The target is a bacterial biotin/lipoyl-binding protein.

Target sequence: MKRCFQIGDATVCASFQRRSPTEVEIAIGDDATTFRVAQSGQRVSLRTSERNYTAVSAREKDKAYVWLDGYVYELTELEESTEGHTVHGDADVIRAPMPGIVIKIDTRPGEFVAKDQIVAVLEAMKMEHNLRAPRAGTIEAVHVSNGQTVSADTPLVQLKKP

Starting binder: GGPDAEFFYINPAGERVPFTPDKPENIKALADKHNKPEYKKARRKYFKAKGRKPISKKEFEKLAPLLAALAPQ

Folding the sequences together gives this model.
């Protein structure tokens, strides 16, 4: 069974297979790991040969909230898990990692940007967040304007495929 | 409960505060607080002082989808 989730600017698709009443295997591409799972309501204990994890998870509609080791994360489950879906925070697309307002975006189609060059600035949670190019490349499209309110996952800048 | 509470967050004063994971809205409310700059700074300082390494990006990319898939509906 394959399911896909948006986590910040990344998309992760994984296959899940129950191996026993207490063991679940997760596979992402060729990387497969078996976890020993103990769950009581929203509390989850995960165990590998190397480490134990204690977590909390909850679901509300298409969103999941995960507490893990003092950190909280929000995931959005995607309705379609097919080929052609962007697998990770694809190096070709810079997306909003959270809801906010675009306060600076000065790049334009045809412009070359270097790896780690700031291509957009987002105001969220009373902070400015610099959004950087994940690799060097040429801008294919800019999808938003200065002052525009965006939600998490809104594509901001598209890089041309190398 | 107690000094080794399994479920906690770090408040802006740098203190370990336990919480009870009994309702989805409790985790959602914590997520809203967790992203504020004062909370980010405090927990970064707390975990640095403890000498703990954060969960790696690769570990997280496996754990988070699994935990989301296991979340009660």
């Amino acid at each position: 069974m394959k399911r896909c989730f948006q986590i910040g600017d990344a998309t992760v698709c994984a296959s899940f297979q129950r191996r026993s009443p207490t063991e679940v295997e997760i596979a992402i591409g060729d990387d497969a790991t078996t976890f020993r799972v103990a769950q009581s309501g929203q509390r989850v204990s995960l165990r590998t040969s190397e480490r134990n994890y204690t977590a909390v998870s909850a679901r509300e509609k298409d969103k999941a909230y995960v507490w893990l080791d003092g950190y909280v994360y929000e995931l959005t489950e995607l309705e379609e898990s097919t080929e052609g879906h962007t697998v990770h925070g694809d190096a070709d697309v810079i997306r909003a990692p959270m809801p906010g307002i675009v306060i600076k975006i000065d790049t334009r189609p045809g412009e070359f940007v270097a790896k780690d060059q700031i291509v957009a600035v987002l105001e969220a949670m009373k902070m400015e967040h610099n959004l950087r190019a994940p690799r060097a490349g040429t801008i294919e499209a800019v999808h938003v304007s200065n002052g525009q309110t965006v939600s998490a996952d809104t594509p901001l800048v598209q890089l041309k495929k190398p | 409960g107690g000094p080794d509470a399994e479920f906690f967050y770090i408040n802006p004063a740098g203190e370990r505060v336990p919480f009870t994971p009994d309702k989805p809205e409790n985790i959602k409310a914590l997520a809203d607080k967790h992203n504020k700059p004062e909370y980010k700074k405090a927990r970064r300082k707390y975990f640095k002082a403890k000498g703990r390494k954060p969960i790696s990006k690769k570990e997280f990319e496996k754990l988070a989808p699994l935990l989301a898939a296991l979340a009660p509906q």

All structures and binding effects described here are inferred by computation, not observed in experiments.

The first trial is L67->Y, in the binder's third helix, where the leucine rests against target V44, L46, A55 and V66. The resulting binder is predicted to be looser than the starting design, which remains the running best. The tyrosine keeps those neighbors and hydrogen-bonds to the backbone of target Y53, but binder F8 and L63 lose packing. This aliphatic site probably cannot take a ring without disturbing the fit elsewhere.

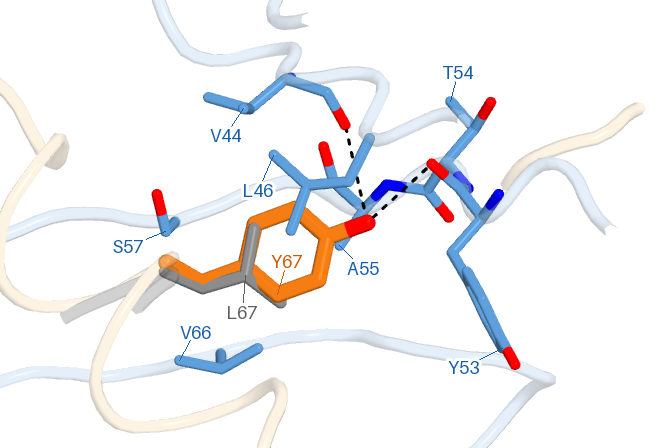
L67->Y near target V44, L46, Y53, A55 and V66, with the old side chain gray, the new one orange and target residues blue. Here and below, any dashes link polar atoms that lie close in one sampled model; the discussion ignores those that don't recur across predictions.

F60->K replaces a third-helix phenylalanine that touches target I7 and Y73. Under this replacement the predicted interface becomes much stronger, and the variant becomes the running best. Lysine touches the same residues, and binder K53 gains a backbone hydrogen bond to target R51. Perhaps its flexible stem supplies enough packing while its charge faces water, though the contacts do not explain so large a gain.

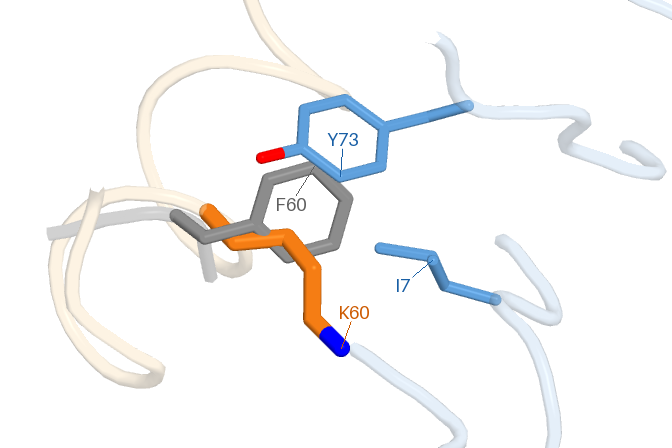
F60->K beside target I7 and Y73.

F7->H/F19->L/K62->N alters two loop phenylalanines and a third-helix lysine. Both rings contact target W67, and F7 also meets target R43 and V56. K62 lies against target I26 and F35, forms a salt bridge with D31 and hydrogen-bonds to T33. The variant is predicted to engage the target far less strongly than the running best. No reliable placement of the binder emerges, so there are no new contacts to read and no single replacement to blame.

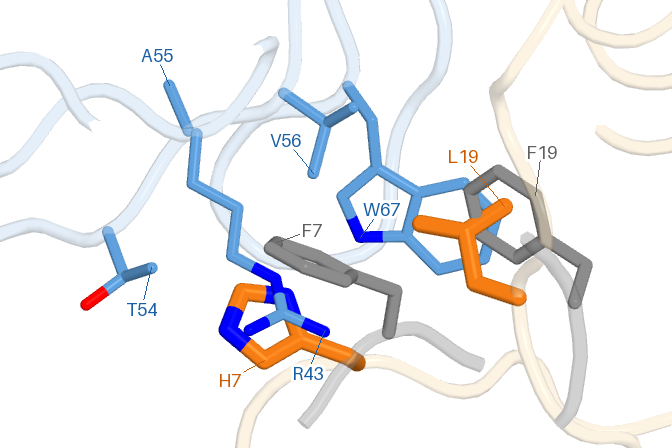
F7->H/F19->L with target R43, V56 and W67.

K62->V changes only that lysine, the partner of target D31 and T33. The resulting binder is predicted to be looser than the running best. Valine still touches target I26 and F35 but makes neither the salt bridge nor the hydrogen bond, suggesting that nonpolar contact alone is not enough here.

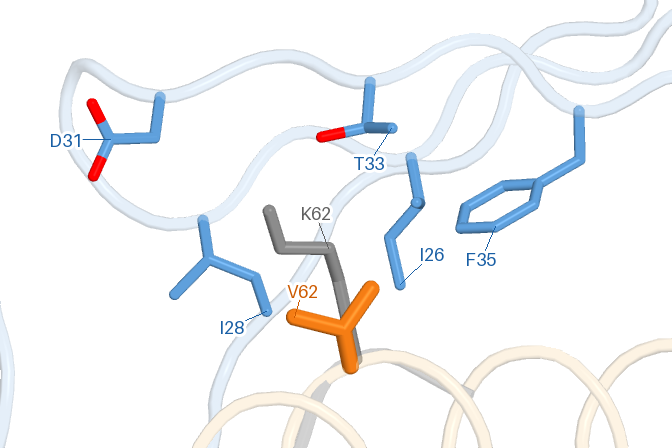
K62->V near target I26, D31, T33 and F35.

A31->L enlarges a first-helix alanine that only grazes target Y65 and V72. The modelled interface becomes stronger, and the replacement joins F60->K in the running best. Leucine reaches target V72, Y73 and E74, probably covering surface that a methyl group leaves exposed.

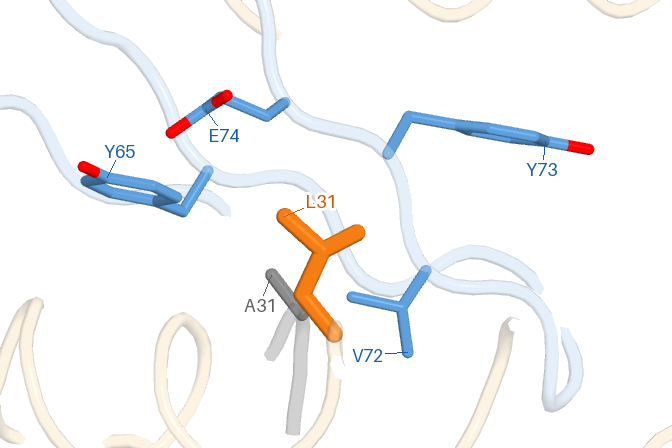
A31->L among target Y65, V72, Y73 and E74.

D32->A removes the charge next door, from a residue with no lasting target contact. The variant is predicted to engage the target about as strongly as the running best, and is not kept. Alanine makes no steady contact either. Binder P21, P24 and I27 gain some packing while E6 and I27 lose some, apparently an even trade.

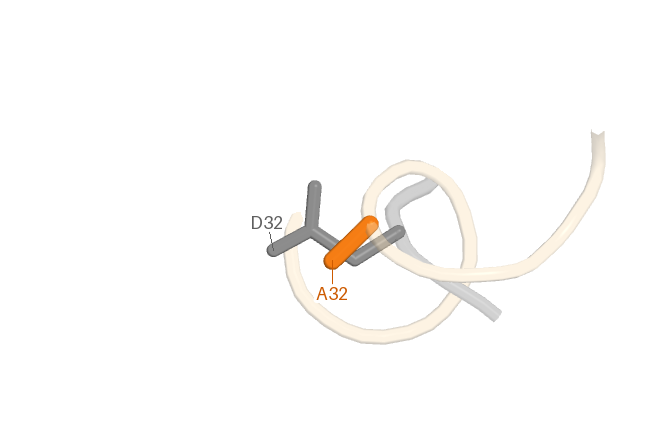
D32->A, with no target residue close enough to draw.

P3->E changes a loop proline near the binder's N-terminus, also without a steady partner on the target. The resulting binder is expected to be about as tight as the running best, which stands. Glutamate finds no partner, so its charge probably just faces solvent.

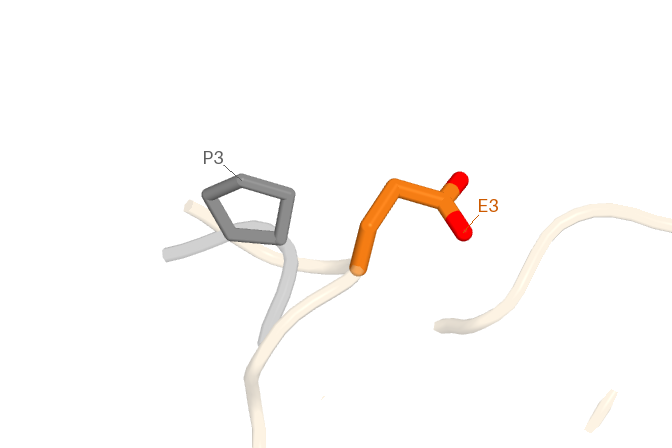
P3->E, with no target residue within drawing range.

A68->M lengthens a third-helix alanine that touches target F5 and hydrogen-bonds through its backbone to target R59. The predicted interface becomes weaker. Methionine reaches many more target residues, including A64, L75 and E77, but the hydrogen bond disappears and binder K60 leaves target I7. The larger side chain may unseat the helix, so a longer contact list need not mean a better fit.

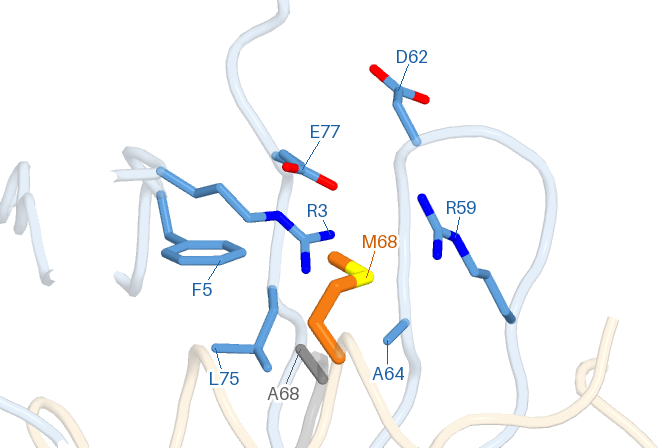
A68->M near target F5, R59, A64, L75 and E77.

L30->F/K58->P/K62->H spans two helices. Binder L30 touches target V72, K58 brushes target D31, and K62 bonds to target D31 and T33. The variant is predicted to engage the target far less strongly than the running best. The binder shifts to another pose, where F30 meets target W67 and V72, P58 has no steady partner and H62 only skims target L68 and Y73. Proline may distort the helix, and the bonds at position 62 are gone, but these effects cannot be separated.

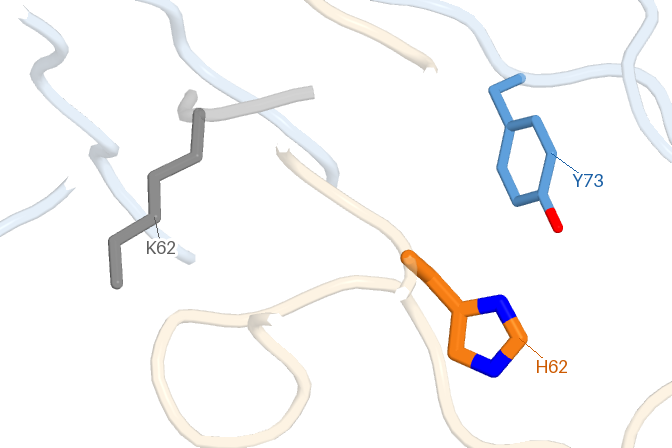
K62->H near target Y73, with the old binder laid onto the new pose.

L63->F puts a ring in place of a third-helix leucine lying against target F35, Y53 and L68. The resulting binder is predicted to be about as tight as the running best, and is not kept. Phenylalanine adds contact with target L46 and T48, while binder E59 loses its salt bridge to target R51 and its hydrogen bond to target Y53. The extra packing plausibly just offsets those polar losses.

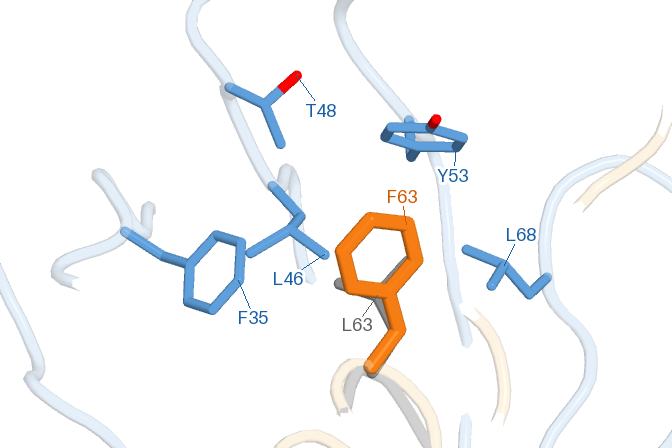
L63->F among target F35, L46, T48, Y53 and L68.

F7->L/E61->Q/A64->Y changes the loop ring that meets target R43, V56 and W67, along with third-helix residues touching target V12 (binder E61) and target Y73 and L75 (binder A64). The computed interface becomes much weaker. L7 retains its neighbors, Q61 makes only faint contact and Y64 adds target L68. Elsewhere, binder E6 loses its salt bridge to target R43 and binder F8 stops packing against target W67. Crowding by the tyrosine and a smaller side chain at position 7 are both possible causes.

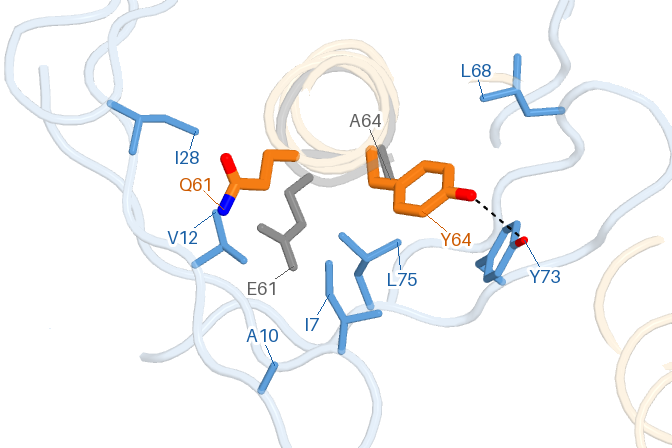
E61->Q/A64->Y near target V12, I28, L68, Y73 and L75.

In P54->K/L66->A/A71->D, the loop proline has a backbone hydrogen bond to target R51, the third-helix leucine nestles among target F16, V24, F35 and L46, and the loop alanine touches target S57, A58 and R59. The variant is predicted to engage the target far less strongly than the running best. K54 and D71 make only glancing contacts, and A66 reaches just target I26. Emptying the leucine's hydrophobic pocket is a likely cost, although all three positions lose contact.

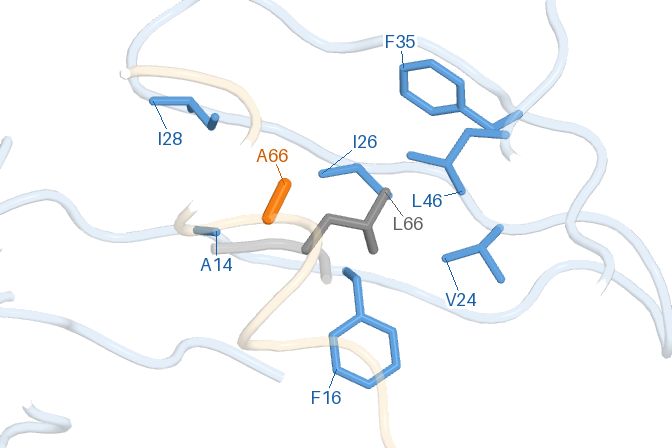
L66->A near target F16, V24, I26, F35 and L46.

K58->Y replaces the lysine that only brushes target D31. The resulting binder is predicted to be far looser than the running best. It adopts a different pose, with the tyrosine faintly touching target P97 and M98. The lysine's sparse contacts do not explain this, but both variants that replace it change pose, so a lightly engaged position is not necessarily free to vary.

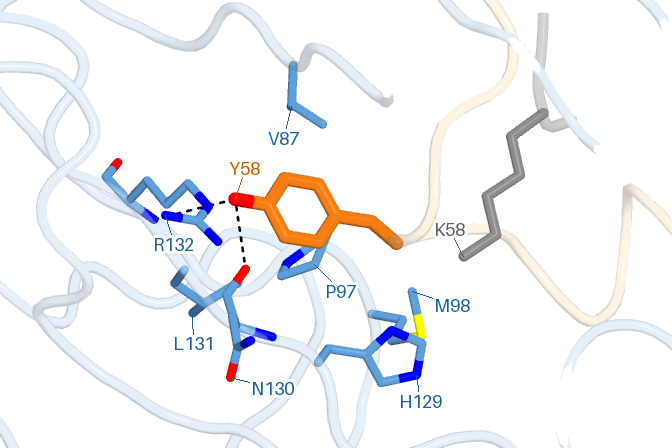
K58->Y near target P97 and M98, with the old binder laid onto the new pose.

P3->E/D22->H/D32->A combines two replacements seen earlier, both clear of the target, with one at a loop aspartate that grazes target Q42. The predicted interface becomes stronger, and all three enter the running best. H22 lies against target Q42 and V56 and forms a backbone hydrogen bond to Q42. Since the other two each change little alone, histidine is the likeliest source of the gain, though it is never tried by itself.

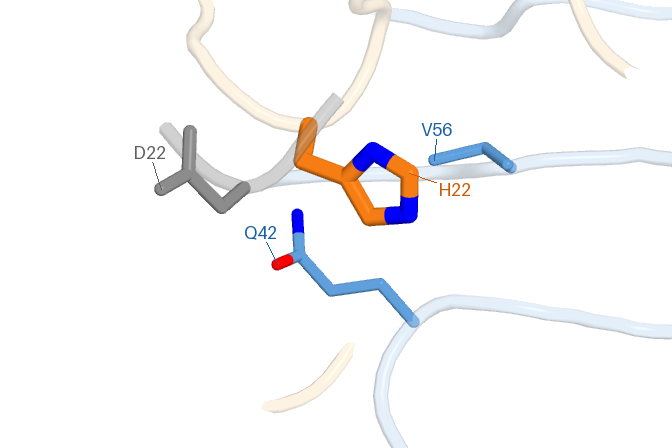
D22->H beside target Q42 and V56.

P21->Y/R52->N/A71->F changes three loop residues. Binder P21 touches target V56 and W67, R52 forms a salt bridge with target D69 and hydrogen-bonds to the backbone of target N52, and A71 sits against target S57, A58 and R59. The variant is predicted to engage the target far less strongly than the running best. Y21 takes over the contacts with target Q42 from binder H22, the new asparagine has no steady partner, and F71 turns toward target Q39, Q42 and V44. The lost salt bridge and the competition around target Q42 may both contribute.

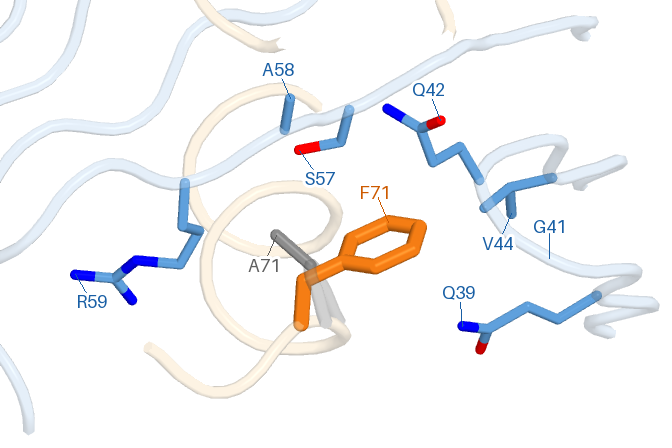
A71->F near target Q39, Q42, V44, S57 and R59.

L63->W returns to the leucine against target F35, Y53 and L68. The resulting binder is predicted to be far looser than the running best. Tryptophan adds target Y73, but neighboring binder K62 loses its packing against target I26, I28 and T33. Given that phenylalanine is tolerated, the double ring probably exceeds the available room.

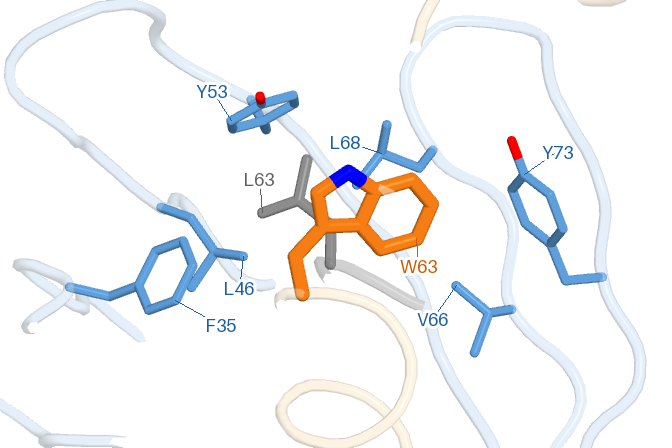
L63->W among target F35, Y53, L68 and Y73.

K62->E reverses the charge of the lysine that pairs with target D31, hydrogen-bonds to T33 and lies along I26, I28 and F35. The predicted interface becomes neither stronger nor weaker, and the running best stands. Glutamate keeps only the hydrogen bond to target T33. Valine lacks that bond and does worse in an earlier background, suggesting that a polar link to T33 matters more than the salt bridge.

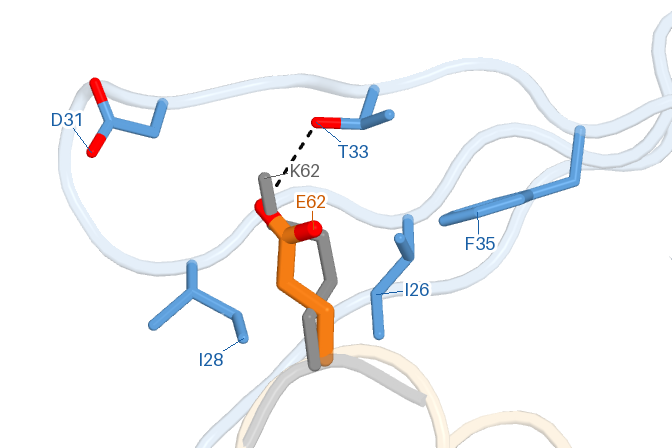
K62->E near target I26, I28, D31, T33 and F35.

A69->L enlarges a third-helix alanine touching target F16. The variant is expected to engage the target about as strongly as the running best, and is not kept. Leucine adds target R3 and F5, while binder P65 loses target V12. The site seems to have room for a larger side chain without rewarding it.

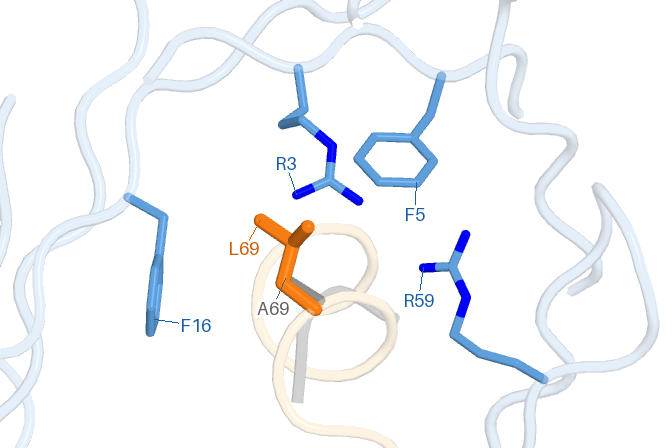
A69->L beside target R3, F5 and F16.

F7->Y adds a hydroxyl to the ring that meets target R43, V56 and W67. The resulting binder is predicted to be about as tight as the running best, which is retained. Tyrosine stays against target V56 and W67 and trades packing on R43 for a hydrogen bond, apparently an even exchange.

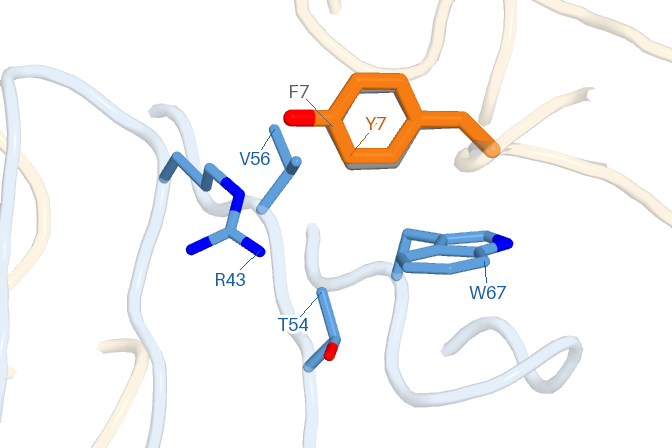
F7->Y with target R43, V56 and W67.

The best design overall carries P3->E/D22->H/A31->L/D32->A/F60->K. It has a confidently modelled interface and is predicted to bind far better than the start.

Final binder: GGEDAEFFYINPAGERVPFTPHKPENIKALLAKHNKPEYKKARRKYFKAKGRKPISKKEKEKLAPLLAALAPQ

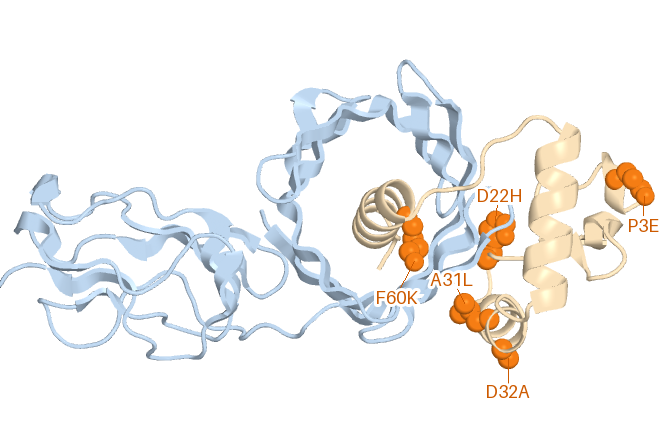
The whole final complex, with the target pale blue, the binder pale orange and the side chains that differ from the start as orange spheres.

The predictions favor a binder whose third helix fits closely against the target's hydrophobic strands. Binder L63, L66 and L67 form this core, against target F16, V24, F35, V44, L46, Y53 and L68. Leucine suits all three positions, although 63 also accepts phenylalanine. Alanine is preferred to methionine at binder position 68, while 69 takes alanine or leucine. Lysine is strongly favored over phenylalanine at 60, and 62 appears to need a polar side chain that can hydrogen-bond to target T33, with either charge tolerated.

On the other part of the interface, the predictions favor phenylalanine or tyrosine at binder position 7 against target V56 and W67, leucine at 31 against target V72 to E74, and probably histidine at 22 beside target Q42. The salt bridges from binder E6, R52 and E59 to target R43, D69 and R51 persist in the best design, though none is tested in isolation. The predictions argue against tryptophan at binder position 63, tyrosine at 58 or 67 and valine at 62, and more generally against adding bulk that gains local contacts while displacing those of its neighbors.